Student: The target is molybdenum cofactor biosynthesis protein MoaD from Actinomycetes: MQIRWFAGAAHAAGVTQEDVEQQQEGTVREVLGRLRPGAVTVLERCSFRADGRGVDADAAWPSQAAVVDVLPPFTGG

The starting nanobody, numbered sequentially, is: QLQLVESGGGLVQAGGSMRLSCAASRNVEFYYMGWHRQAPGKQRELVAKILADETDYADSVKGRFTISRDNTKNTVYLQMNSLKVEDTAVYYCAALEDFDDSYYWGQGTQVTVSS

This is the structural model for those sequences.
């Protein structure tokens, strides 16, 4: 499974992309925060996609997805 | 160091169309990318921005301008339709690395809309 970190989420995580094991215990937020502790605060403001489909931060980890995207808020400035 | 180079500007009649290109020196897939413009004697203003496949526009250009990207070419585009004289400006490509609010800027391309 690939995780893609965008913009400010990438800076907080310290990577733009990483490969991880498919099976993870916890929610989307919990798993991502465990993988990248520096991103925990930013993750509260992010949206998430699993194979291009939106998933809730409190949803179970999408263990069947090939790609998970972490998108910071898209604000007008 | 990320470098951005704009092209496609020039002279066009009001009501016409023009497409600007912004070539990046490396992959910008994970950046906020945008187009800004500066008319003579005015402040530089945001025109359009894109992150992944999400876009947003200034009210003055909504419905007339379209931002897009081709990540295989490291290129961002601005399609400008129904051009007005007030669209006359230097157009700048910008990339934002969101943590420090640091912008990378191109040198700009002049767009001139004549009546």
């Amino acid at each position: 499974m690939q995780i893609r970190w965008f913009a400010g989420a990438a800076h907080a995580a310290g990577v733009t992309q990483e490969d991880v094991e498919q099976q993870q215990e916890g929610t989307v937020r919990e798993v991502l925060g465990r993988l990248r502790p520096g991103a925990v605060t930013v993750l509260e403001r992010c949206s998430f996609r699993a194979d291009g489909r939106g998933v809730d931060a409190d949803a179970a980890w999408p263990s069947q997805a090939a790609v998970v995207d972490v998108l910071p808020p898209f604000t007008g400035g | 160091q990320l470098q951005l180079v704009e092209s496609g500007g020039g002279l066009v009649q009001a009501g016409g169309s023009m497409r600007l290109s912004c070539a990046a020196s490396r992959n910008v897939e994970f950046y906020y990318m945008g187009w800004h413009r500066q008319a003579p004697g005015k402040q530089r203003e945001l025109v359009a921005k894109i992150l992944a496949d999400e876009t947003d526009y200034a009210d003055s250009v909504k419905g007339r301008f379209t931002i897009s990207r081709d990540n295989t070419k490291n290129t961002v585009y601005l399609q400008m339709n129904s051009l007005k004289v007030e669209d006359t400006a230097v157009y700048y490509c910008a990339a934002l690395e969101d943590f420090d609010d640091s912008y990378y800027w191109g040198q700009g391309t002049q767009v001139t809309v004549s009546s």

Tutor: All structures and binding outcomes here come from computational prediction, not from measurement.

Student: What does Y32V+E97L, in the nanobody's CDR1 and CDR3, do?

Tutor: The starting design has no reliable pose, so the contacts of Tyr32 and Glu97 are unknown. The mutant ranks better and becomes the parent sequence. Val32 rests on target Phe74, while Leu97 meets target Ala7 and forms a backbone-to-backbone hydrogen bond with Gly8. Nonpolar side chains plausibly suit these nonpolar partners, though neither change can be credited alone.

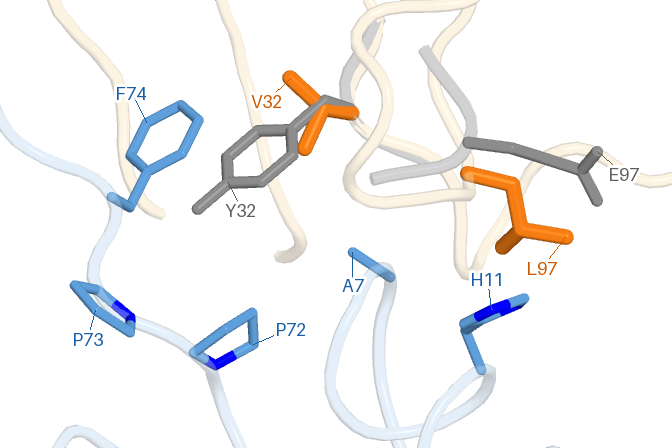
Y32V+E97L near target Ala7, His11 and Phe74, with old side chains gray, new ones orange and target residues blue. The close-ups each come from a single predicted structure, whose polar contacts are dashed; the text counts only contacts that most of the models share.

Student: What about F99P in CDR3?

Tutor: Phe99 lies against target Gly8 and Val42. Predicted binding is improved, and the change is kept. Pro99 retains only the Gly8 contact, so the contacts don't explain the gain. Proline may stiffen the loop in a useful shape.

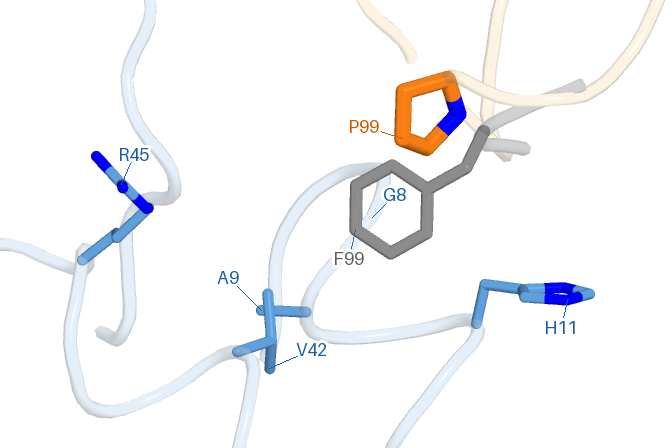
F99P beside target Gly8, His11 and Val42.

Student: How does D56A in CDR2 fare?

Tutor: Asp56 only grazes target Phe74, Thr75 and Gly76. Predicted binding is essentially unchanged, so the parent sequence stays. Ala56 settles against Gly76, while binder Leu51 loses target Leu71. Simply removing this acid seems to offer little.

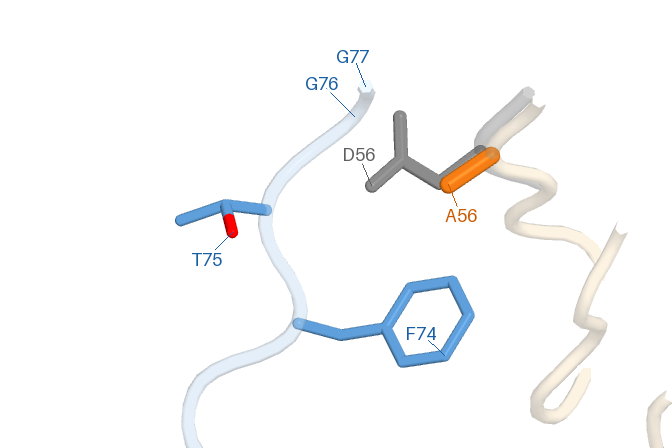
D56A alongside target Phe74 through Gly77.

Student: And E54Q, in the same loop?

Tutor: Glu54 forms a salt bridge with target Arg49 and leans on Phe74. The mutant outperforms the parent sequence in silico and replaces it. Gln54 keeps Phe74, but the salt bridge goes, as does binder Leu51's contact with target Leu71. Those losses don't explain a gain; perhaps a neutral amide is easier to shield from water beside an aromatic ring.

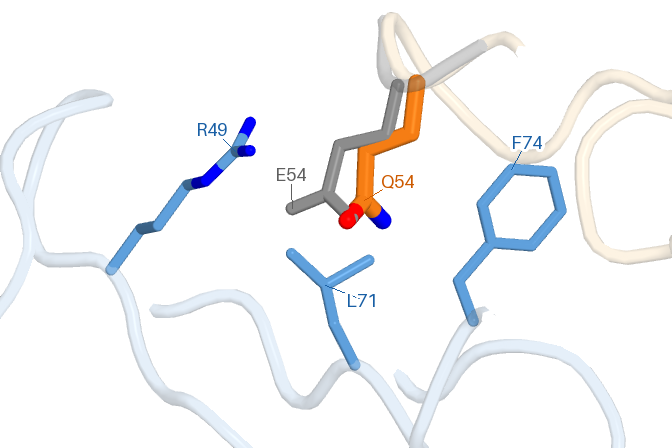
E54Q with target Arg49, Leu71 and Phe74.

Student: What happens with D101Y in CDR3?

Tutor: Asp101 has no lasting contact with the target. The mutant ranks about the same and is not kept. Tyr101 reaches His11 on a target helix, but the added contact brings no evident benefit.

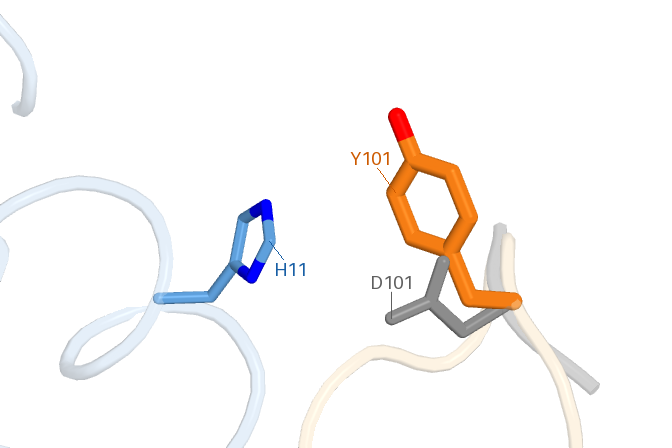
D101Y near target His11.

Student: What about Q54E+Y57E?

Tutor: Gln54 touches target Phe74, and Tyr57 has no steady partner on the target. Predicted affinity is lower, so both changes are dropped. Glu54 regains the salt bridge to target Arg49 and keeps Phe74, while Glu57 makes no lasting contact. This fits the earlier preference for glutamine, although Y57E may contribute.

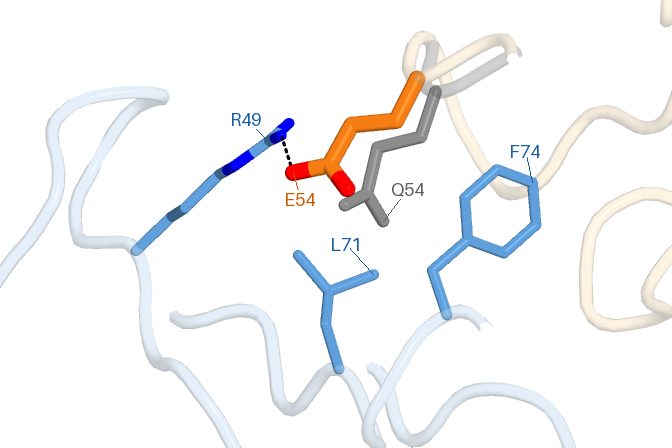
Q54E beside target Arg49, Leu71 and Phe74.

Student: How does D56R+L96Y compare?

Tutor: Asp56 brushes target Phe74 through Gly76, while Leu96 in CDR3 has no steady target contact. The modelled interaction gets stronger, and both changes join the parent sequence. Arg56 lies against Phe74 and hydrogen-bonds to its backbone, which suits arginine's reach and hydrogen-bond donors. Tyr96 makes no lasting contact but could influence the loop, so the credit can't be divided.

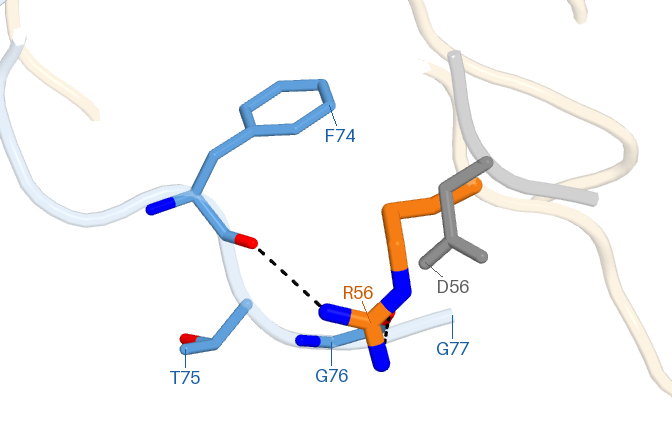
D56R alongside target Phe74 through Gly77.

Student: What does F30Y+D98S do?

Tutor: Phe30 in CDR1 nestles among target Arg4, Phe6, Thr16 and Gln17, its backbone hydrogen-bonded to that of Ala7. Asp98 in CDR3 touches target His11. The mutant underperforms in silico and is set aside. Tyr30 trades packing against Gln17 for a hydrogen bond and keeps the rest, and Ser98 still meets His11. Either burying a hydroxyl or losing the acid beside histidine could be the cost.

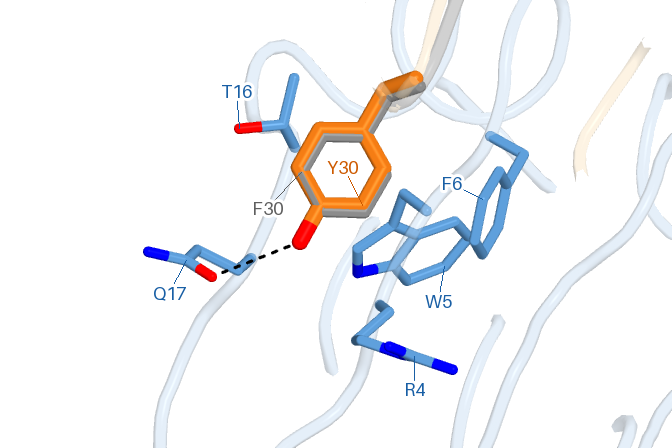
F30Y among target Arg4, Phe6, Thr16 and Gln17.

Student: And E29W+R56H?

Tutor: Glu29 in CDR1 makes a salt bridge with target Arg4, and Arg56 holds target Phe74. Predicted binding is reduced, so neither change stays. Trp29 instead rests on target Phe6, and His56 on target Gly76. The new packing probably fails to repay the lost salt bridge and backbone hydrogen bond.

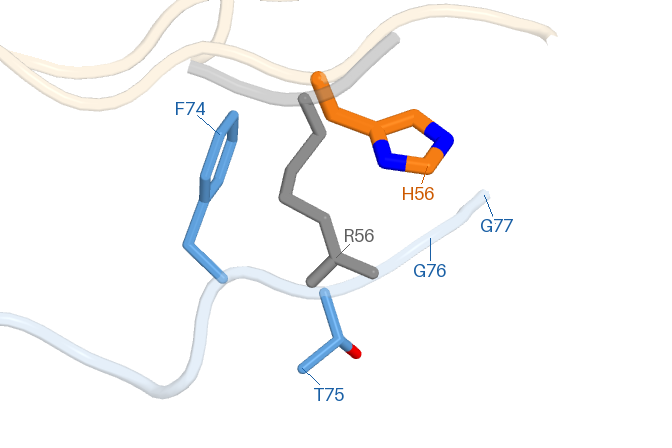
R56H near target Phe74 through Gly77.

Student: What about L97D?

Tutor: Leu97 sits against target Ala7 and bonds to the backbone of Gly8. This mutant ranks worse and is discarded. Asp97 still touches Ala7, but the hydrogen bond disappears. A charged group is probably a poor match for alanine's methyl.

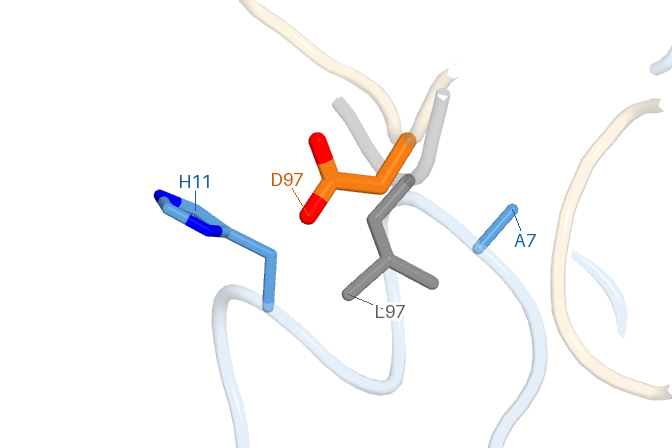
L97D beside target Ala7 and His11.

Student: And L97A at that position?

Tutor: The starting point is again leucine's hold on target Ala7 and Gly8. The modelled interaction gets weaker, so leucine remains. Ala97 preserves both contacts, suggesting that leucine's nonpolar bulk matters beyond the backbone bond.

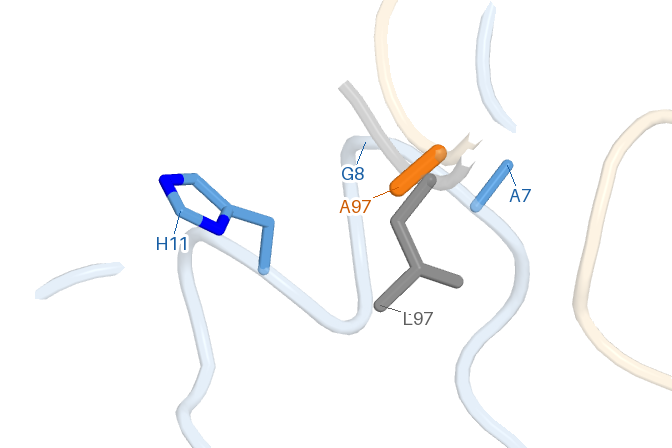
L97A with target Ala7, Gly8 and His11.

Student: How does T55N+A58V in CDR2 fare?

Tutor: Thr55 skims target Phe74, and Ala58 skims target Gly77. Predicted affinity is about level, and the parent sequence stands. Asn55 and Val58 touch the same partners just as lightly, as might be expected at the rim of an interface.

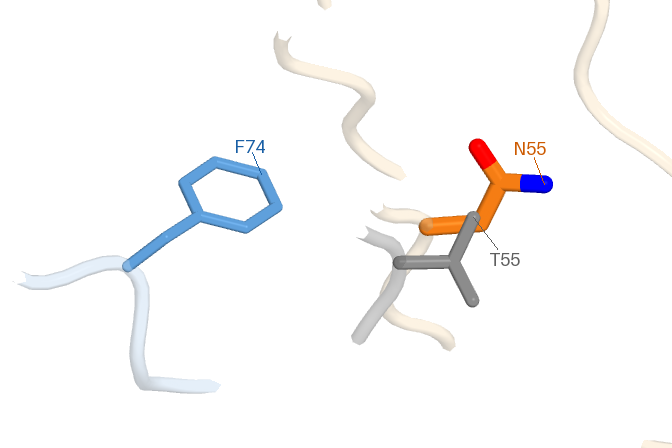
T55N near target Phe74.

Student: What happens with L51I+L97V?

Tutor: Leu51 in CDR2 fits against target Phe6, Ala7, Pro72 and Phe74, while Leu97 engages Ala7 and Gly8. The mutant ranks far worse and is rejected. Ile51 keeps only Phe6 and Phe74. Val97 retains leucine's contacts and adds target His11, which binder Asp98 loses. Both new side chains branch next to the backbone, which may distort the fit, but their effects aren't separated.

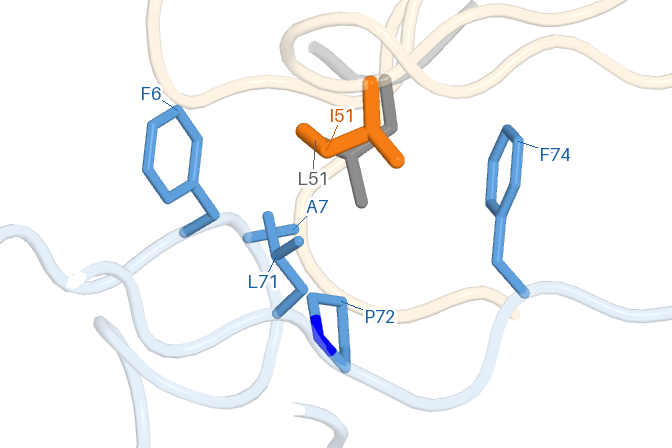
L51I among target Phe6, Ala7, Pro72 and Phe74.

Student: What about Y57N?

Tutor: In the current parent sequence, Tyr57 just brushes target Gly77. The ranking hardly moves, and tyrosine stays. Asn57 has no steady target contact, so that light touch appears dispensable.

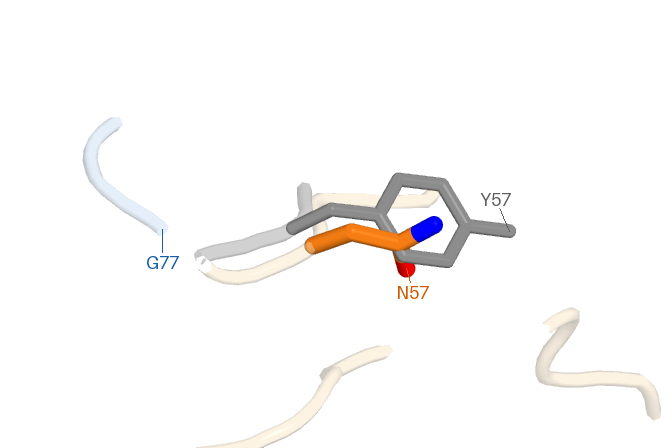
Y57N near target Gly77.

Student: How does Q54E+R56Y compare?

Tutor: Gln54 and Arg56 both lean on target Phe74, with arginine also bonding to its backbone. Predicted affinity is lower, so the pair is dropped. Glu54 keeps Phe74 and again pairs with target Arg49, while Tyr56 shifts to target Gly76 without the hydrogen bond. Either the restored charge or the looser hold on Phe74 may be responsible.

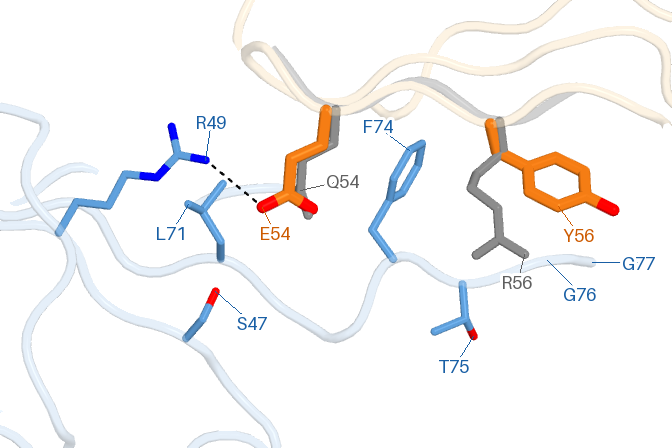
Q54E+R56Y with target Arg49, Phe74 and Gly76.

Student: And Q54G+D98T?

Tutor: Gln54 contacts target Phe74, and Asp98 contacts target His11. Predicted binding is sharply reduced, and the parent sequence is retained. No reliable pose emerges, so there are no new contacts to interpret. Glycine might loosen CDR2, or threonine might disturb CDR3.

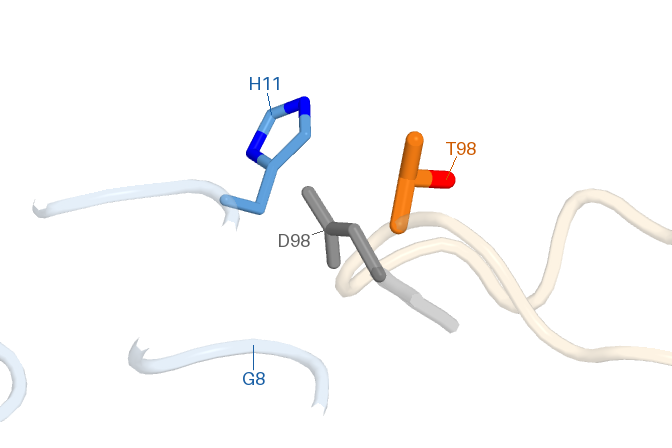
D98T laid onto the parent sequence's pose, near target Gly8 and His11.

Student: What does L51I+D98G do?

Tutor: Leu51 spans target Phe6, Ala7, Pro72 and Phe74, and Asp98 rests on target His11. The mutant underperforms heavily in silico and is not kept. Ile51 retains all those partners this time, while Gly98 only grazes target Gly8 and His11. Lost packing or a floppier CDR3 could be responsible, though isoleucine's shape may also matter.

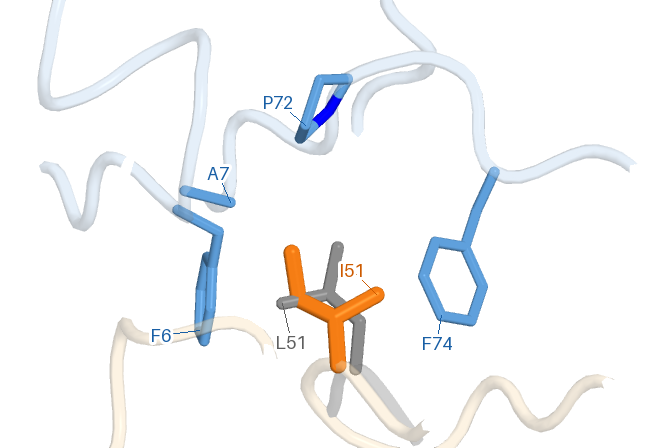
L51I beside target Phe6, Ala7, Pro72 and Phe74.

Student: What about L51S?

Tutor: Leu51 covers that same nonpolar patch. The modelled interaction gets weaker, so leucine stays. Ser51 reaches only target Phe74. Binder Lys49 and Arg56 lose their hydrogen bonds to the target backbone at Thr75 and Phe74, respectively, although binder Asp101 gains target His11. A small polar residue probably underfills the patch and unsettles its neighbors.

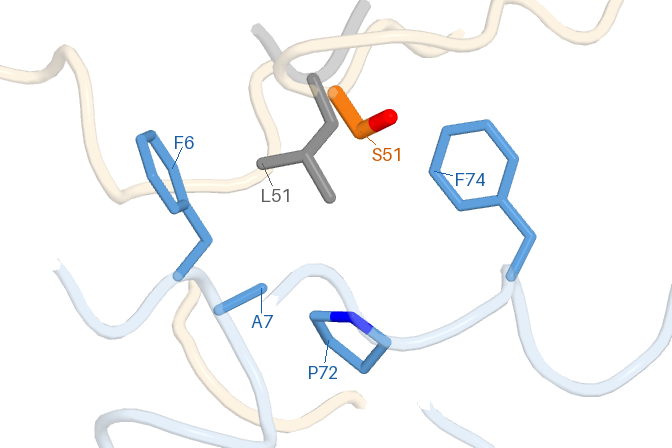
L51S among target Phe6, Ala7, Pro72 and Phe74.

Student: Which design is best overall?

Tutor: The one carrying Y32V+E54Q+D56R+L96Y+E97L+F99P ranks far better than the start and has a confidently predicted interface. Its sequence is: QLQLVESGGGLVQAGGSMRLSCAASRNVEFYVMGWHRQAPGKQRELVAKILADQTRYADSVKGRFTISRDNTKNTVYLQMNSLKVEDTAVYYCAAYLDPDDSYYWGQGTQVTVSS

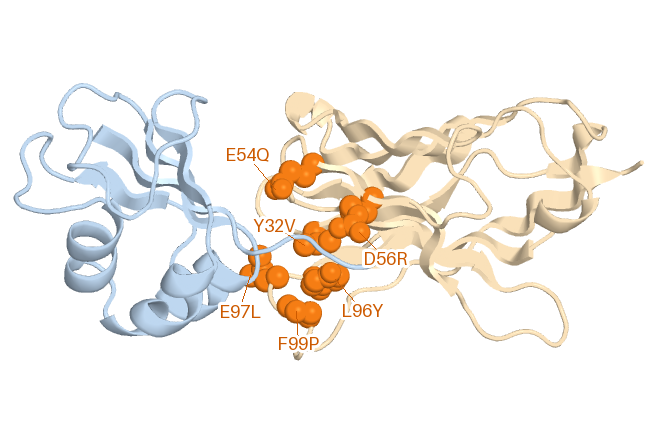
The final complex, with the target pale blue, the binder pale orange and side chains that differ from the start as orange spheres.

Student: So what does this target want from a binder?

Tutor: The predictions favor nonpolar cover for target Phe6, Ala7, Pro72 and Phe74. On the binder, Leu51 spans that patch, supported by Phe30, Val32, Ala52 and Leu97, with the clearest evidence for the two leucines. Binder Phe30 and Leu97 also pair their backbones with target Ala7 and Gly8.

Around this core, the favored design has neutral Gln54 against target Phe74, long basic Lys49 and Arg56 bonding to the backbone of the target's tail, and proline at 99. Binder Glu29 and Asp53 form salt bridges with target Arg4 and Arg49, and binder Asp98 meets target His11. Every mutant replacing Glu29, Phe30 or Asp98 ranks worse or far worse, though each carries a second change.

The predictions argue against serine at binder position 51, alanine or aspartate at 97, and glutamate at 54 despite its salt bridge. Isoleucine at 51 is suspect but appears only in pairs. Binder positions 55, 57, 58 and 101 show no gain from the changes tried, so the favored approach is to preserve the close nonpolar fit and backbone hydrogen bonds before adding contacts at the rim.